Scientist: The target is a GxxExxY protein from unclassified candidate division Zixibacteria.

Target sequence: MGNNRLEKATSRGLKSLQNQVTEAALEVQKNIGPGFSPHDYCQALAYEFQLRDIPFEREKNVKLSYKGNVAGHYKLDFVVRERMILTILSVDEISDSDKSKMRNFLRALNIKLGMMLNFSRGKVEIKAVYN

Starting minibinder: SLEVANGLSAVRGMKADAAEDYRFFVGVLEEVRREIEEKKRSGASEEEVRALQNELPSLTKRVPEIMMEALRKIERKVEEVAEEARREARRRRQ

Colleague: All the structures and binding effects we discuss are predicted rather than measured.

Scientist: Does E31W strengthen the binder's hold on the target?

Colleague: No, predicted binding gets much weaker. Glu31, in the binder's first helix, has no lasting target contact, and with tryptophan there the complex can't be modelled reliably. The bulky ring may disturb the neighbouring interface, but the contacts don't establish that.

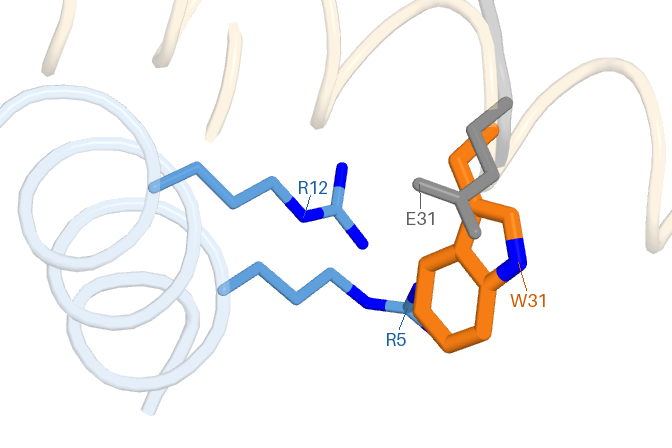
E31W laid onto the earlier design's pose near target Arg5 and Arg12, with the old side chain gray, the new one orange and target residues blue. Only one of the repeated predictions is pictured each time, with dashes for its possible hydrogen bonds; the description keeps to bonds found in a majority of the models.

Scientist: Should A10N go into the affinity-maturation round?

Colleague: No, it seems to undermine predicted binding badly. The binder's Ala10, in the first helix, nestles against target Glu57 and Glu82. Asparagine leaves the binder's placement uncertain, so I infer that this spot has little room for a larger, polar group.

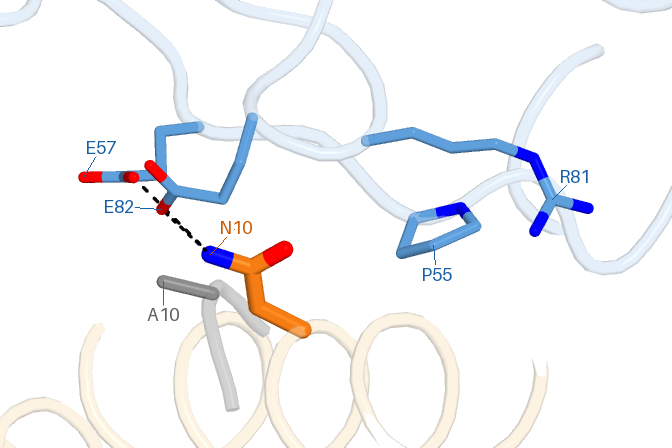
A10N with target Pro55, Glu57, Arg81 and Glu82.

Scientist: Is the S9N variant an improvement or a regression over the running best?

Colleague: A large predicted improvement, making it the new running best. At this first-helix position, serine and asparagine both hydrogen-bond to the backbone of target Phe56, in a strand. The longer amide may reach it with better geometry. Binder Ala10 also loses contact with target Glu82, so the contacts alone don't explain the gain.

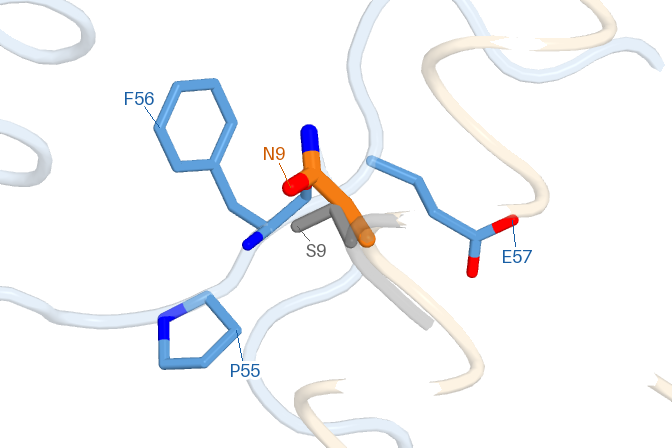
S9N with target Pro55, Phe56 and Glu57.

Scientist: Does F24L tighten the binder's grip?

Colleague: Yes, it strengthens predicted binding and carries forward. Phe24, in the binder's first helix, rests against Ala9 and Gly13 of a target helix, while leucine keeps only Ala9. A smaller hydrophobic side chain may fit that surface more comfortably than a rigid ring.

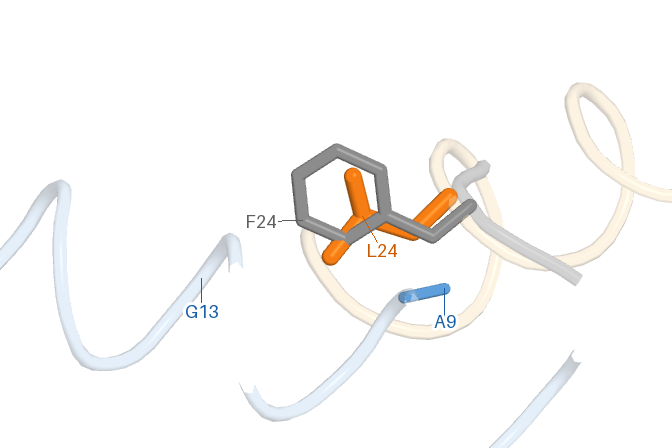
F24L with target Ala9 and Gly13.

Scientist: Does G13M belong in the maturation round?

Colleague: No, predicted binding suffers heavily. Gly13, in the binder's first helix, only grazes target Pro55, Arg81 and Glu82. Methionine presses against those plus Phe56 and Glu57, while binder Arg12 loses its contact with Pro55. The added bulk probably crowds a place where the helix needs to lie close.

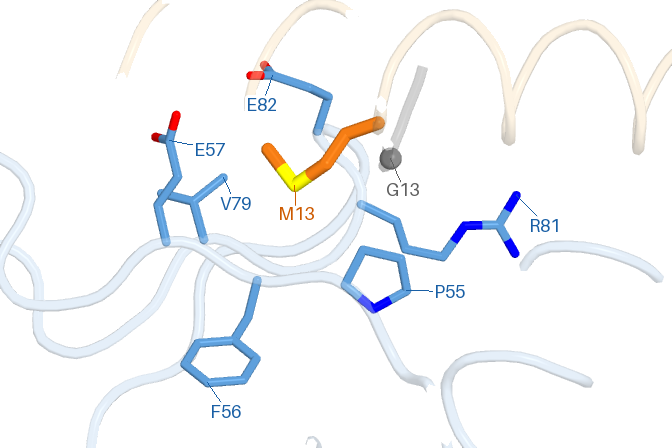
G13M with target Pro55, Phe56, Glu57, Val79, Arg81 and Glu82.

Scientist: Is D17N/K73E a step up or down from the running best?

Colleague: A step up in predicted binding, and both swaps stay. Asp17, in the binder's first helix, forms salt bridges with target Arg81 and Arg83. Asparagine instead hydrogen-bonds to Arg81's side chain and backbone, still leaning on Arg83. An amide can donate as well as accept hydrogen bonds, which may suit this loop. Position 73, in the second helix, engages the target with neither side chain, but the swaps arrive together, so neither gets sole credit.

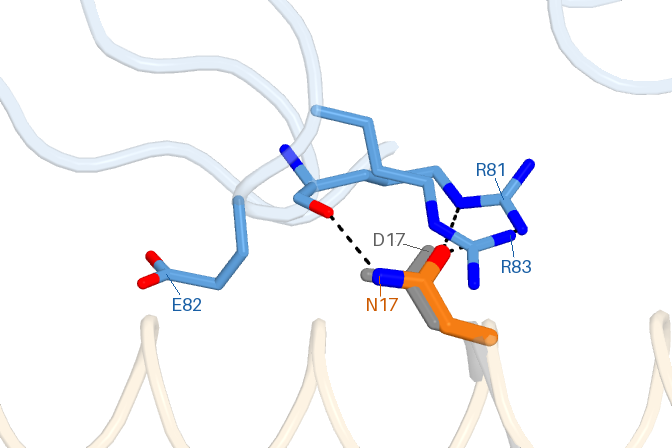
D17N with target Arg81, Glu82 and Arg83.

Scientist: Does R92A strengthen binding?

Colleague: No, predicted binding stays roughly where it was, so Arg92 remains. It sits near the end of the binder's second helix, where neither arginine nor alanine engages the target.

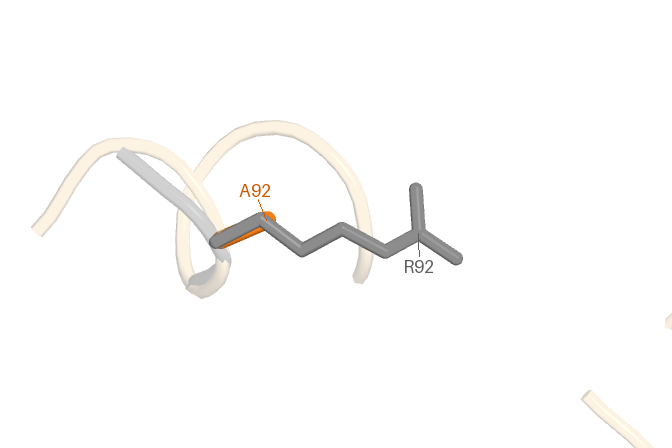
R92A, with no target residue close enough to draw.

Scientist: Should L71Q go into maturation?

Colleague: It's optional, as predicted binding seems unaffected, and the running best stands. The binder's second-helix position 71 stays off the interface whether hydrophobic or polar.

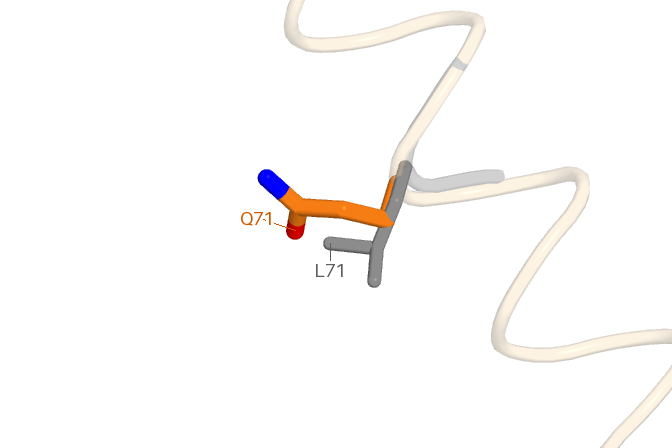
L71Q, with no target residue within drawing range.

Scientist: Is S58M an improvement or a regression?

Colleague: Neither; it's predicted to perform on par and isn't kept. Ser58, in the binder's second helix, has no stable target contact. Methionine brushes target Met1 and Gly2, and binder Arg62 gains a hydrogen bond to target Asn3. These contacts at the target's tip apparently add little.

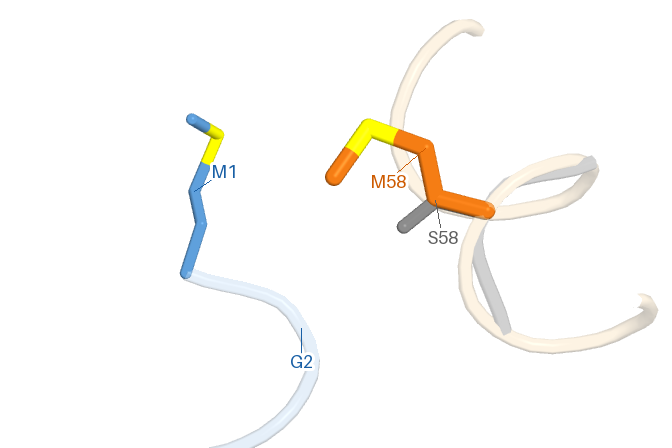
S58M with target Met1 and Gly2.

Scientist: Does N54D make the binder hold on better?

Colleague: No, the computed hold is about the same, so Asn54 stays. Neither the amide nor the acid finds a steady target partner from this spot in the binder's second helix.

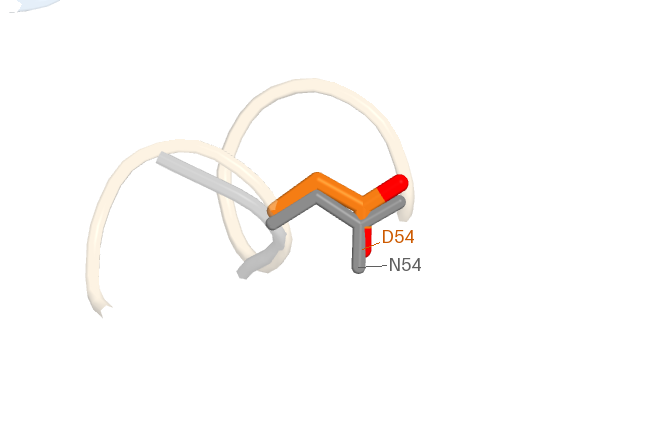
N54D, with no target residue near enough to show.

Scientist: Should we take S58M/M68A into maturation?

Colleague: Optional; binding is expected to be much the same, and the running best holds. In the binder's second helix, Met58 adds just a glancing touch on target Gly2, and position 68 is off the interface before and after.

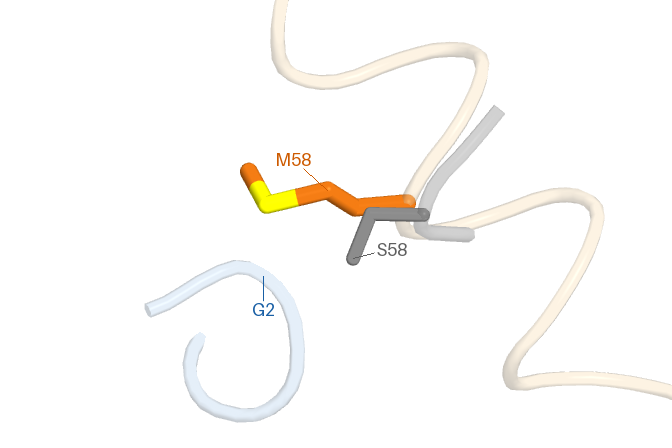
S58M from the S58M/M68A variant, with target Gly2.

Scientist: How does R93G compare with the running best?

Colleague: It's level in the predictions and isn't adopted. Arg93 is the binder's penultimate residue, and neither it nor glycine contacts the target, so losing the charge probably matters little.

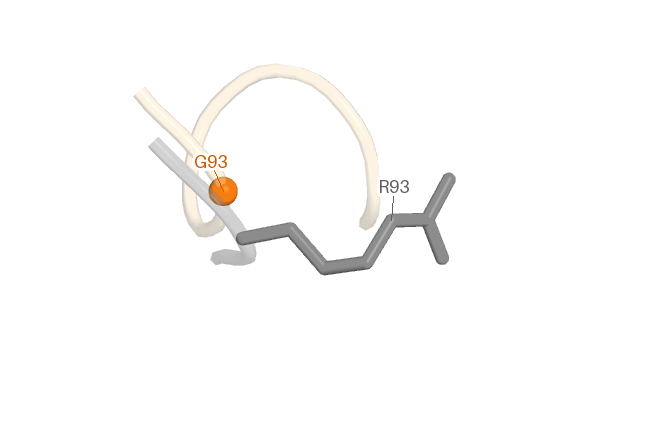
R93G, with no target residue close enough to draw.

Scientist: Does E83A firm up binding?

Colleague: No, modelled binding hardly moves, so the binder keeps Glu83. This second-helix glutamate has no target partner to lose, and alanine gains none.

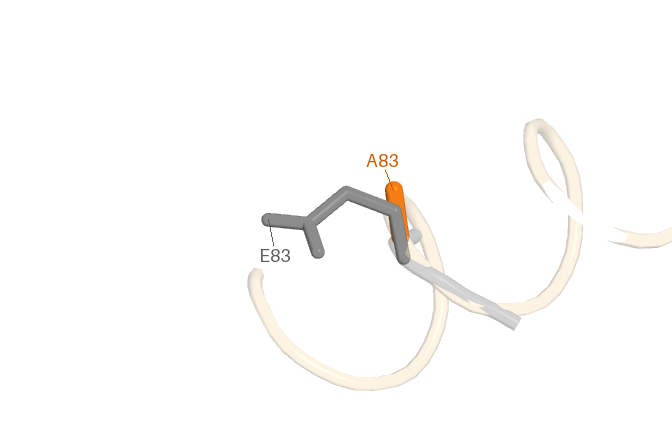
E83A, with no target residue within drawing range.

Scientist: Is P64G one for the maturation round?

Colleague: It's optional, with no clear predicted effect, and Pro64 stays. Rigid proline and flexible glycine both remain off the target in the binder's second helix. Binder Arg62 again picks up a hydrogen bond to target Asn3, without evident benefit.

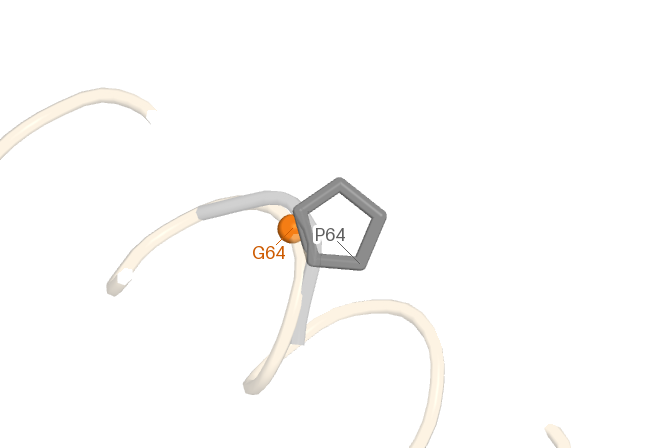
P64G, with no target residue near enough to show.

Scientist: Is S45P/S58M a gain or a loss?

Colleague: Neither; it's computed to match the running best, which stays. Position 45, in the loop between the binder's helices, is off the interface as serine or proline. Met58 skims target Gly2, and the bond from binder Arg62 to target Asn3 reappears, much as with S58M alone.

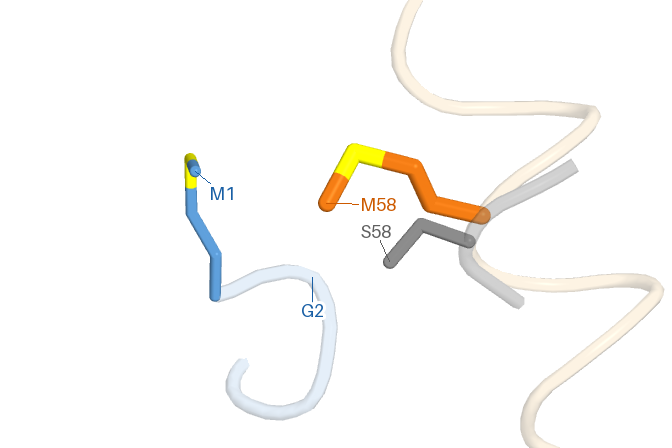
S58M from the S45P/S58M variant, with target Met1 and Gly2.

Scientist: Does L71Q/R93G strengthen the hold?

Colleague: No, predicted binding is roughly unchanged, so the pair is left out. Both second-helix binder positions remain clear of the target, and the swaps are as neutral together as apart.

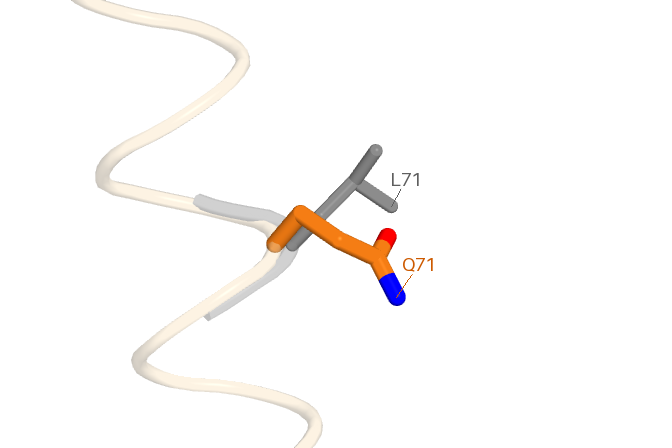
L71Q from the L71Q/R93G variant, with no target residue close enough to draw.

Scientist: Should N17Y go into the maturation round?

Colleague: No, it seems to weaken predicted binding severely, so Asn17 stays. Tyrosine gives up asparagine's hydrogen bonds to the side chain and backbone of target Arg81. It still lies against target Arg83 and now hydrogen-bonds to it, while binder Ala16's backbone bonds to Arg81, but that doesn't compensate. Aspartate and asparagine both engage Arg81 directly, so a short polar side chain probably fits best.

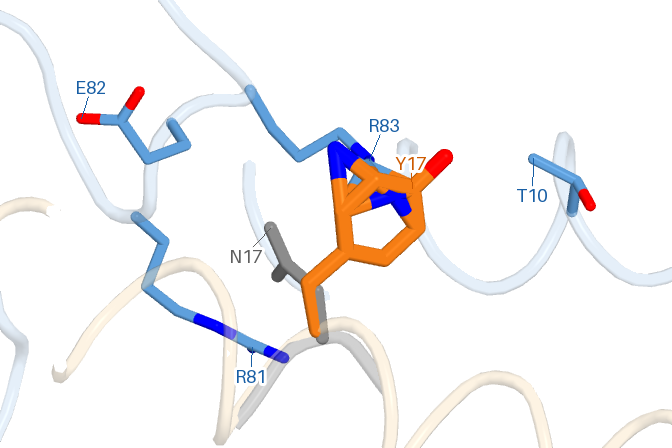
N17Y with target Thr10, Arg81, Glu82 and Arg83.

Scientist: Is I66Q better or worse than the running best?

Colleague: Neither; it's on par in the predictions and isn't retained. From the binder's second helix, isoleucine and glutamine each make only faint contact with target Leu6, probably too little for polarity to matter.

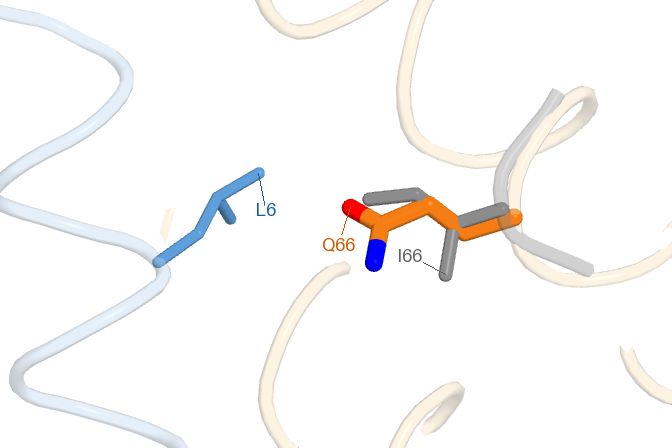
I66Q with target Leu6.

Scientist: Does E55Q/I66L improve the binder's hold?

Colleague: No, predicted binding stays about level, and the running best is unchanged. In the binder's second helix, Glu55 lies against target Arg5 in a salt bridge, whereas glutamine offers it a hydrogen bond. Leu66, like isoleucine, just grazes target Leu6. At least in this pairing, a neutral polar partner for Arg5 seems enough.

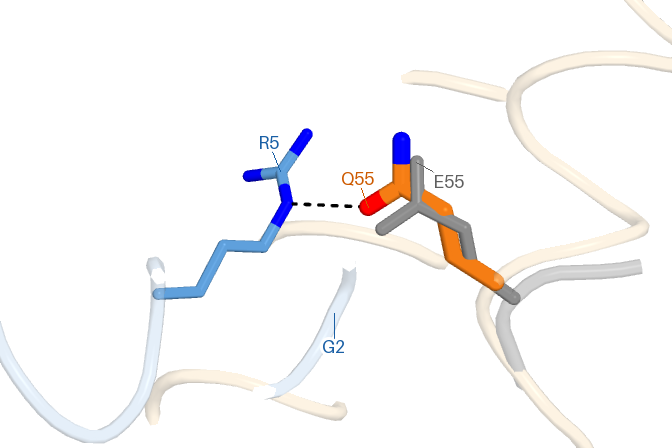
E55Q with target Gly2 and Arg5.

Scientist: Which design comes out best overall?

Colleague: The one carrying S9N/D17N/F24L/K73E, predicted to bind far better than the start, with a confidently modelled interface.

Final sequence: SLEVANGLNAVRGMKANAAEDYRLFVGVLEEVRREIEEKKRSGASEEEVRALQNELPSLTKRVPEIMMEALREIERKVEEVAEEARREARRRRQ

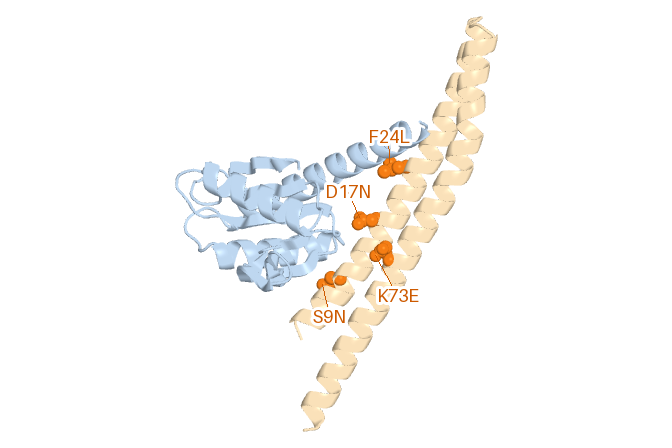
The whole final complex, with the target pale blue, the binder pale orange and side chains that differ from the start as orange spheres.

Scientist: So what does this target want from a binder?

Colleague: The predictions favor compact polar side chains along its strands and loops. Binder Asn6 and Asn9 hydrogen-bond to the backbone of target Arg58 and Phe56, respectively, and binder Arg12 rests on target Pro55. Binder Asn17 bonds to target Arg81, while binder Glu20 and Asp21 supply negative charges for target Arg81 and Arg83. Between these anchors, small residues are favored at binder positions 10 and 13.

On the target's helix, they favor a hydrophobic face, with leucine preferred to phenylalanine at binder position 24, against target Ala9. Binder Phe25, Val28, Leu59 and Val63 surround target Leu6, while binder Val32, Glu35 and Glu55 meet target Arg5, though the charge at 55 may be dispensable.

The swaps to avoid put larger side chains in the first helix: asparagine at 10, methionine at 13, tyrosine at 17 and tryptophan at 31. Swaps confined to the binder's loop and second helix leave predicted binding about where it is.